Substitutions in a minibinder against a lipoyl-binding domain

The target is a lipoyl-binding domain-containing protein from Candidatus Acetothermia bacterium.

Target sequence: MLRGPAPPWCVVPDRPCPGAVPFSERGGPVEWEEKEGQVNIVVPDLGEVGEVKLVRWLRAAGEKIEAGEAVAEVEADKVVFVIESPSPGTLGRVLVAEGQTTRPGEPIACLRVG

Starting binder: SGSDKKLYLITLLLAYNVFRRAGMSQFEAIKKAKELLKGMSRSEKKDYIKKYADKYLTDKQKKQAYDVLD

This is the structural model for those sequences.
């Protein structure tokens, strides 16, 4: 943990994002090449909701993201919530595709900070 | 019960937006919104929506909110 406390919108990360390990098993370079400075983007706990559907990605993997920028829309019982980035960074691997369901607290993407 | 969940979610979204505009982060706002909604009756949730929806929801979100009032 190189910087101060992780933003509240992500799990306090003490490990890399799932599936976003940038150095490939084959040892080839990857487009971001570093492991540190990664955080999970998660759906916050909505209370009485056990499942949400990812409706839209508003940003693509590889795009630069500003703090507060909307990155995804999720839906529970037809109520749409917008997921925002709390920090600047680059959107890494998307872990939940449009139309898939997931649970609050589960990672939906990685954000590469720094 | 399904209609109560939708009422809960719309009220939560609205309270969340109120706290976001007050400067809270996404997770702080959702946590505070959940705390606010604890113990709210169905009637209190509807009153909250009527009071704040026009100011704190987008046009798209307002349509969802008004559906739950009917």
């Amino acid at each position: 943990m190189l910087r101060g406390p992780a933003p509240p919108w992500c799990v306090v990360p003490d490990r890399p994002c799932p599936g976003a390990v940038p150095f490939s098993e084959r040892g080839g370079p990857v487009e971001w090449e570093e492991k540190e400075g990664q955080v999970n983007i998660v759906v916050p706990d909505l209370g009485e909701v056990g499942e949400v559907k990812l409706v839209r990605w508003l940003r693509a993997a590889g795009e630069k993201i500003e703090a507060g920028e909307a990155v995804a829309e999720v839906e529970a019982d037809k109520v749409v919530f917008v997921i925002e980035s709390p920090s600047p960074g680059t959107l890494g691997r998307v872990l939940v595709a449009e139309g898939q369901t997931t649970r609050p607290g589960e990672p939906i993407a990685c954000l590469r900070v720094g | 019960s399904g209609s109560d969940k939708k009422l809960y979610l719309i009220t939560l979204l609205l309270a969340y937006n109120v706290f976001r505009r007050a400067g809270m982060s996404q997770f702080e706002a959702i946590k505070k919104a959940k705390e606010l909604l604890k113990g709210m009756s169905r009637s209190e949730k509807k009153d909250y929506i009527k009071k704040y929806a026009d100011k704190y929801l987008t046009d798209k979100q307002k349509k969802q909110a008004y559906d739950v009032l009917d």

Nothing here is measured in the laboratory: all structures and effects on binding are computed.

The first variant changes the binder's Q to A at position 26 and Q to K at position 64. Q26 grazes target W9 and E84, while Q64 hydrogen-bonds to the backbone of target K78. According to the prediction, this variant binds worse than the starting design, which remains the reference. K64 rests against K78 without the hydrogen bond, probably a poor trade that also pairs like charges.

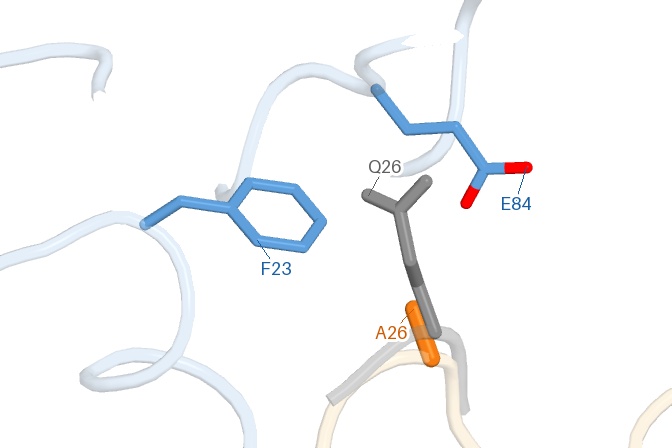
Q to A at position 26 near target F23 and E84, with the old binder overlaid on the new pose (old side chain gray, new orange, target residues blue). Dashes in these pictures mark polar contacts in a single prediction; the text counts only contacts that most of the models share.

Next come L to N at position 12 and L to D at position 13, in the binder's first helix. These leucines pack against target L46 and F81, respectively. The modelled complex is less stable. The binder shifts, its Y8 loses hold of target L46 and E48, and N12 hardly reaches L46. Polar groups likely suit this hydrophobic patch poorly.

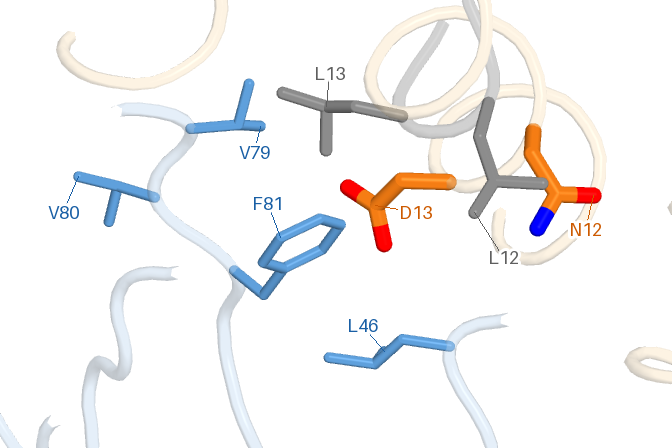
L to N at position 12 and L to D at position 13, with target L46, V79, V80 and F81.

Another variant pairs L to W at position 12 with F to V at position 27, replacing the binder's contacts with target L46 and W9. These substitutions should make binding weaker. W12 reaches both L46 and F81, but V27 has no steady partner and binder K5 leaves target D77. Those losses may outweigh the larger ring's extra contact.

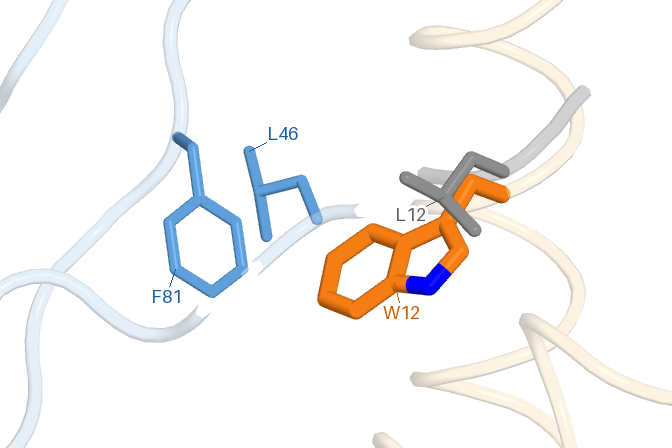
L to W at position 12, with target L46 and F81.

Binder Y8 hydrogen-bonds to the backbone of target L46 and packs on E48, while binder R20 forms a salt bridge with target E84. Substituting Y to W at position 8 and R to V at position 20 is predicted to weaken binding. No reliable pose emerges, perhaps because two polar anchors are altered at once.

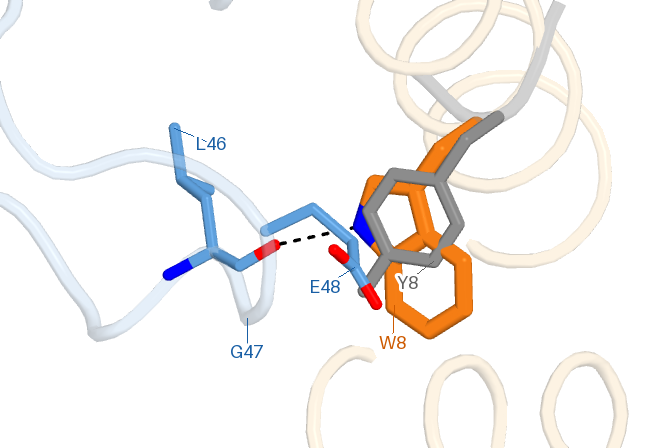
Y to W at position 8, with target L46, G47 and E48.

In the binder's second helix, F27 lies against target W9, and I30 brushes target P44, D45 and L46. The substitutions are F to S at position 27 and I to A at position 30. The prediction has this variant binding far worse than the reference. Its placement is uncertain, but shrinking both side chains plausibly strips away useful hydrophobic surface.

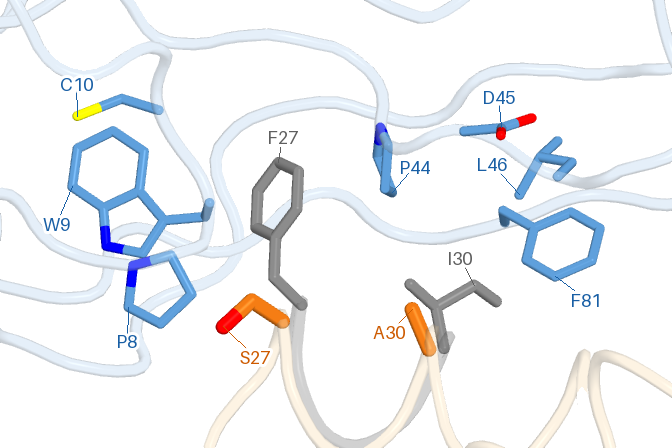
F to S at position 27 and I to A at position 30, overlaid on the earlier pose near target W9, P44, D45 and L46.

Binder K6 only skims target D77, K78 and V79, whereas binder L12 packs on target L46. Following K to Y at position 6 and L to K at position 12, the computed complex is much less stable. There is no dependable pose to inspect, though a charge beside L46 is a reasonable suspect.

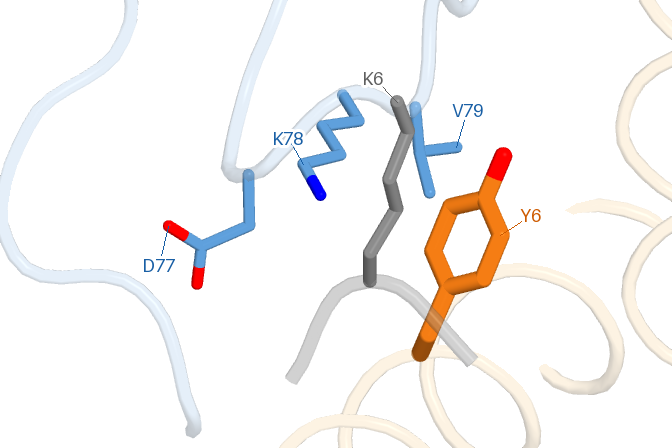
K to Y at position 6, with target D77, K78 and V79.

Y to F at position 8 removes a hydroxyl from the binder residue bonded to target L46, and F to Y at position 27 adds one to the ring touching target W9. Together they should loosen binding. F8 still packs on target E48 but loses the hydrogen bond, a likely cost, and Y27 makes no lasting contact.

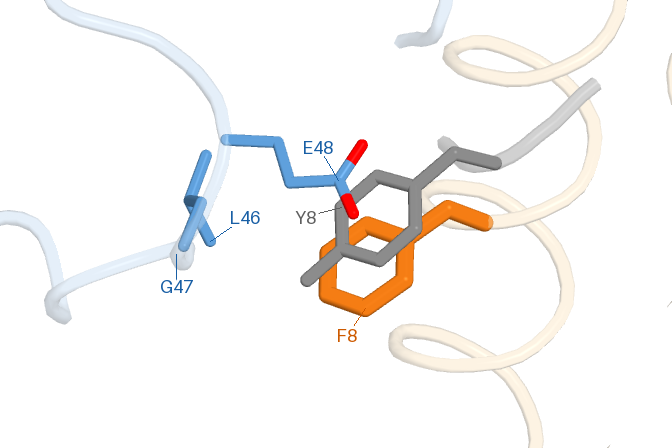
Y to F at position 8, with target L46, G47 and E48.

The next pair is Q to K at position 26, which lightly touches target W9 and E84, and F to L at position 27, which packs on W9. It greatly weakens predicted binding. The model cannot place this variant with confidence, so contacts offer no explanation.

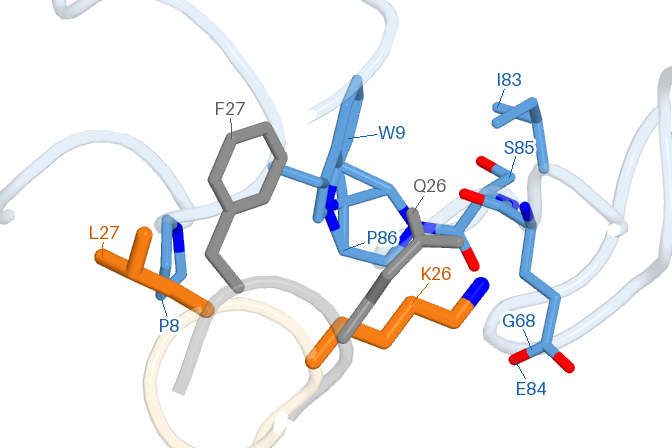
Q to K at position 26 and F to L at position 27, overlaid on the earlier pose near target W9, I83, E84 and P86.

F to Y at position 27, beside target W9, now accompanies K to R at position 34. Binder K34 forms a salt bridge with target D45 and a hydrogen bond to its backbone. This variant is predicted to bind far better and becomes the reference. R34 keeps both interactions and packs along target D45, L46 and G47, while binder Y8 gains a bond to the backbone of target E48 and contact with V49. Y27 has no steady partner, so arginine's broad, flat end may be the main help, although it is not tested alone.

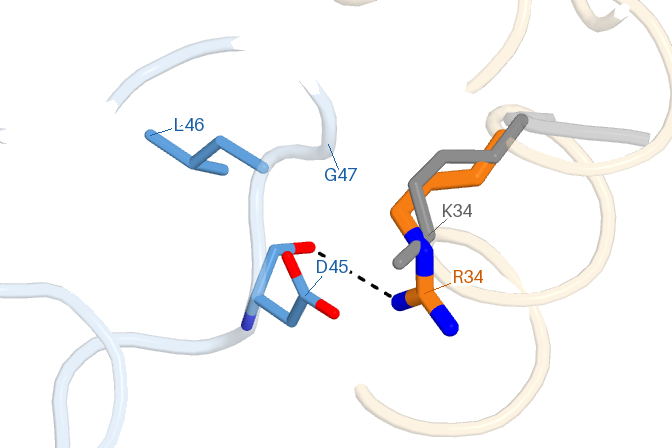
K to R at position 34, with target D45, L46 and G47.

On this reference, the substitutions are K to S at position 6 and Y to F at position 8. Binder K6 grazes target D77 and V79, and Y8 bonds to the backbones of target L46 and E48. The modelled complex becomes much less stable. S6 gains hydrogen bonds to D77, but F8 loses both of tyrosine's, suggesting again that the hydroxyl matters.

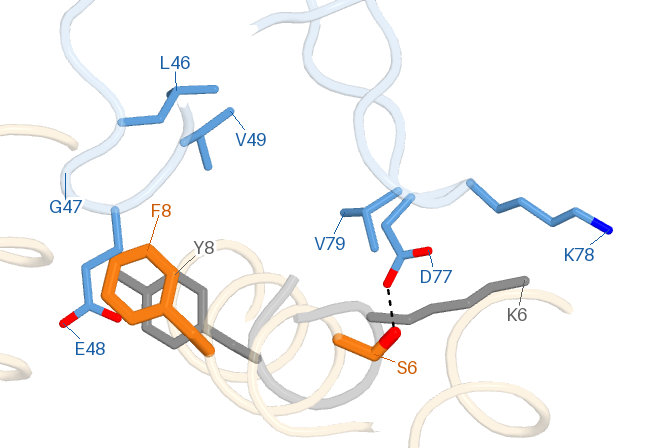
K to S at position 6 and Y to F at position 8, with target L46, E48, D77 and V79.

Binder L12 now touches target L46 and F81, and binder Y16 just reaches target E84. Introducing L to F at position 12 and Y to N at position 16 should make binding weaker. F12 keeps the same partners, N16 has no steady one, and binder R34 loses contact with L46. The ring may disturb packing that leucine already satisfies.

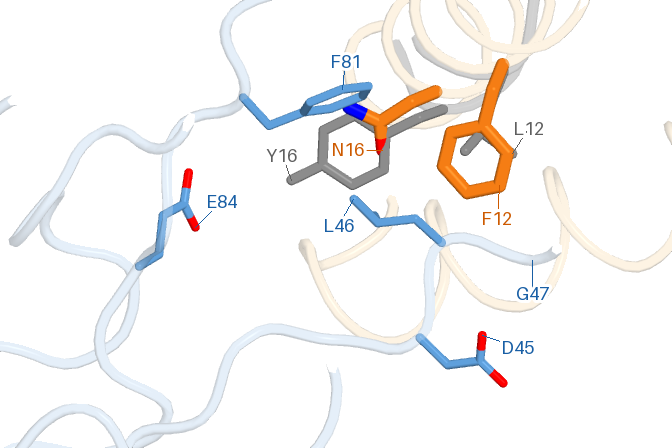
L to F at position 12 and Y to N at position 16, with target L46, F81 and E84.

Y to W at position 8 alters the binder's link to target L46, E48 and V49, and L to Q at position 13 alters its packing on target F81. The pair sharply weakens computed binding. W8 keeps the hydrogen bond to L46 but not the one to E48, and binder L12 and I30 lose F81 and L46, respectively. New hydrogen bonds elsewhere apparently cannot repay a disturbed hydrophobic core.

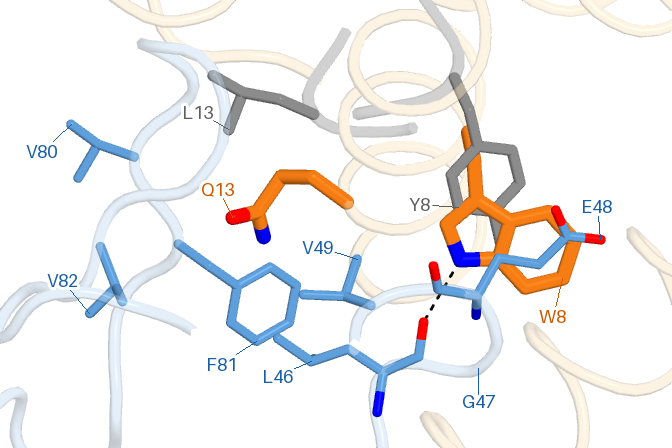
Y to W at position 8 and L to Q at position 13, with target L46, E48, V49 and F81.

Binder L9 nestles among target V49, A76, V79 and F81, and binder R34 lies along target D45 to G47. With L to F at position 9 and R to K at position 34, the variant is predicted to bind worse than the reference. F9 additionally touches target E48 and D77, but K34 loses G47, and binder Y8 gives up its E48 bond and V49 contact. This fits a preference for arginine, though the larger ring could also be responsible.

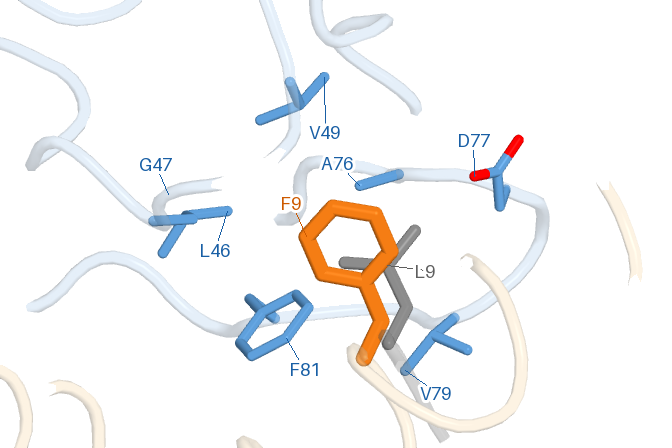
L to F at position 9, with target V49, A76, D77, V79 and F81.

Next are Y to K at position 16, which scarcely touches target E84, and Q to M at position 26, which in this reference bonds to the backbones of target V82 and E84. The predicted complex is much more stable, and this variant becomes the reference. K16 has no steady contact, but M26 packs on target P44, I83 and E84. Binder Y27 now bonds to the backbone of target V42 and packs on P44 and P86. Methionine's flexible, nonpolar chain probably seats the second helix better, outweighing lost hydrogen bonds at binder positions 8, 26 and 34.

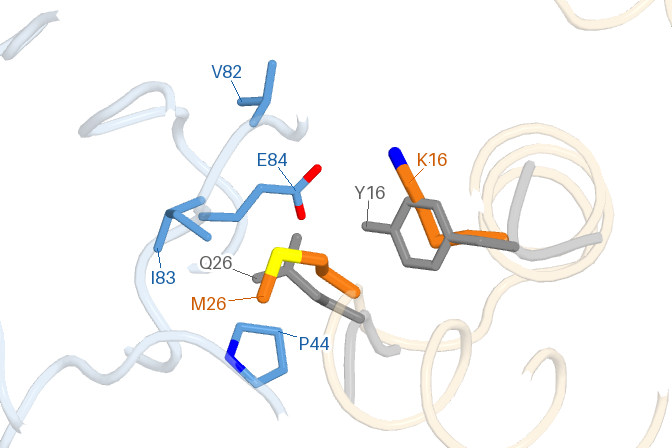
Y to K at position 16 and Q to M at position 26, with target P44, V82, I83 and E84.

A to M at position 22, which has no regular target contact, is combined with M to Q at position 26, which packs on target P44, I83 and E84. Binding should become far weaker. M22 finds no partner. Q26 recovers its backbone hydrogen bonds but misses P44, and binder Y27 loses target P86, supporting the inference that nonpolar packing is worth more here.

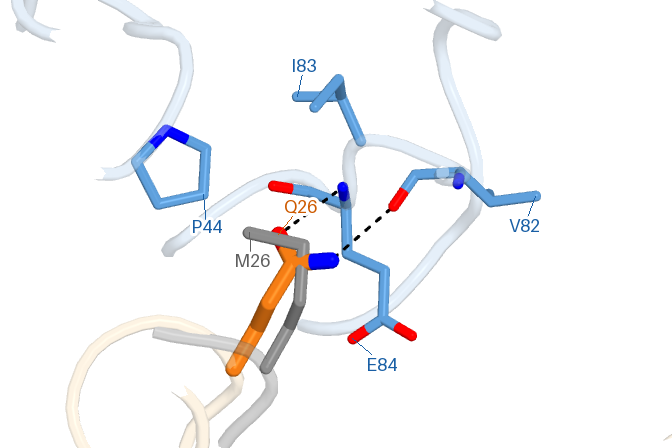
M to Q at position 26, with target P44, V82, I83 and E84.

R to E at position 20 reverses the charge that pairs with target E84, and I to L at position 30 reshapes the side chain on target P44 and L46. The pair weakens predicted binding. L30 retains both contacts, but E20 sits near the like-charged E84, and binder Y27 loses its bond to target V42. Repulsion in place of a salt bridge is a likely cause.

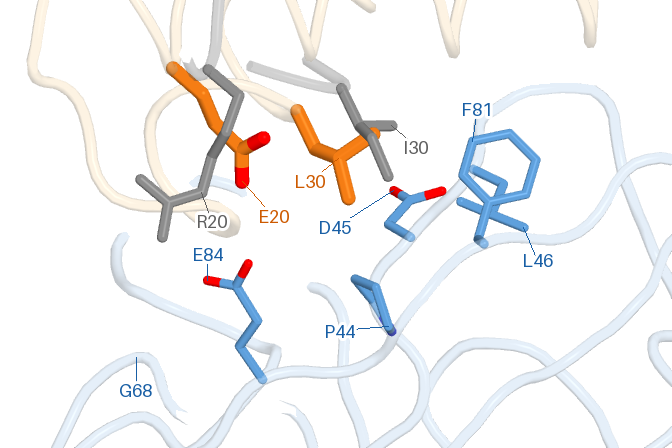
R to E at position 20 and I to L at position 30, with target P44, L46 and E84.

Binder I10 covers target V79, and binder I30 covers target P44 and L46. Given I to K at position 10 and I to W at position 30, the model has the variant binding far worse than the reference. Both new residues keep those partners, yet binder M26 loses target P44 and I83, and binder L12 loses F81. Tryptophan may crowd its neighbours, and lysine is probably a poor match for valine.

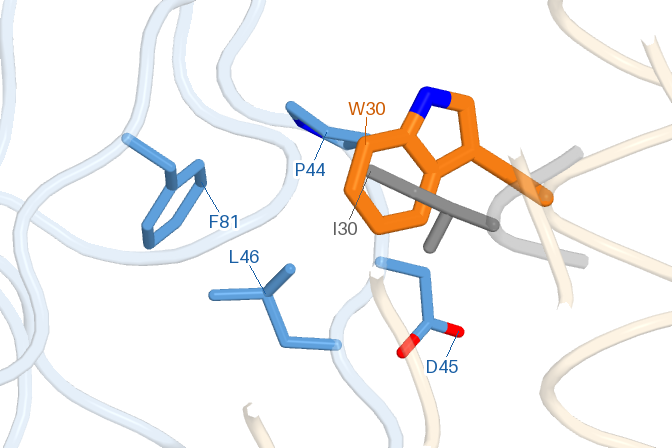
I to W at position 30, with target P44, D45, L46 and F81.

Binder K5 rests on target D77, while binder Y27 bonds to target V42 and packs on V42, P44 and P86. After K to M at position 5 and Y to F at position 27, the computed complex is much less stable. M5 moves to target V79, and F27 keeps only P44. Losing the hydroxyl's anchor and a positive charge near D77 could both contribute.

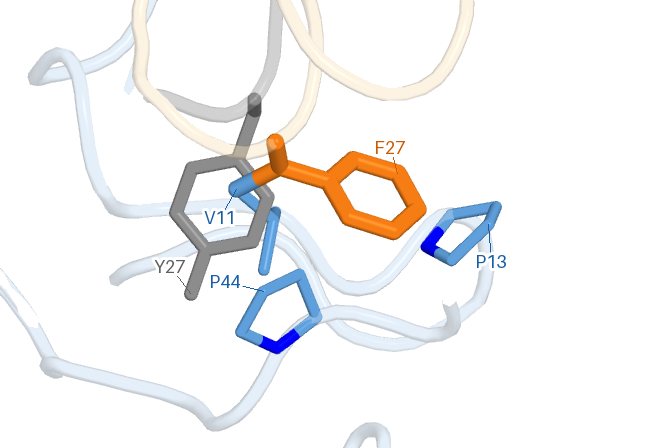
Y to F at position 27, with the old binder overlaid on the new pose near target V11, P13 and P44.

I to W at position 10, on target V79, is paired with Y to F at position 27, on target V42, P44 and P86. These substitutions should weaken binding. W10 still touches V79, but F27 only brushes P44, and binder Q64 loses its bond to target K78. Both variants with F27 restored lose the V42 bond, suggesting that the hydroxyl holds this ring in place.

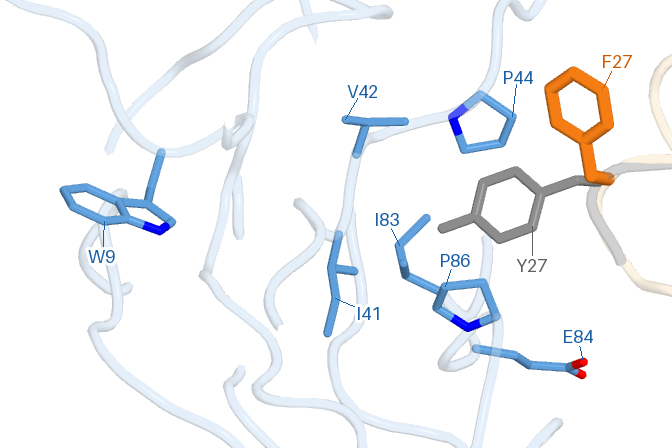
Y to F at position 27, with target V42, P44 and P86.

The best design overall carries Y to K at position 16, Q to M at position 26, F to Y at position 27 and K to R at position 34. It has a confidently modelled interface and is predicted to bind far better than the starting design.

Final binder: SGSDKKLYLITLLLAKNVFRRAGMSMYEAIKKARELLKGMSRSEKKDYIKKYADKYLTDKQKKQAYDVLD

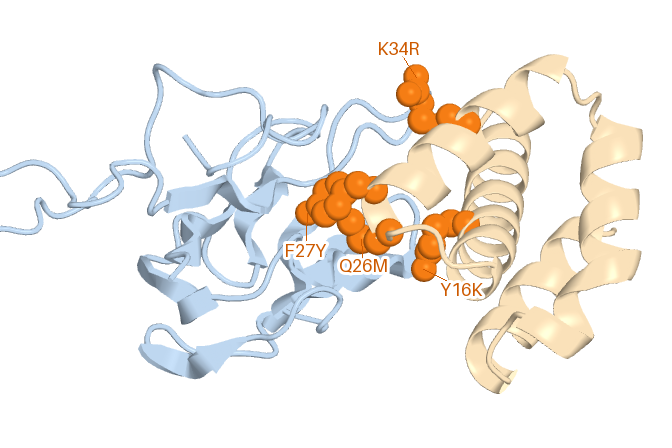
The whole final complex, with the target pale blue, the binder pale orange and the side chains that differ from the start as orange spheres.

Because substitutions come in pairs, each position's preference is an inference. The predictions favor medium-sized aliphatic side chains at binder positions 9, 10, 12 and 13, covering target L46, V49, A76, V79 and F81. On the second helix, they favor methionine at 26 against target P44 and I83, and isoleucine at 30 against P44 and L46.

Around this core, they favor tyrosine at binder position 8 for bonding to the backbone of target L46, and at 27, once M26 is present, for the backbone of V42. Arginines at binder positions 20 and 34 complement target E84 and D45, while binder K5 and Q64 meet the target's D77 and K78 loop. The predictions argue against polar, charged or bulky aromatic replacements in the core, against removing either tyrosine's hydroxyl, and against an acid facing E84. Added contacts tend to be poor bargains when they displace those of neighbouring residues.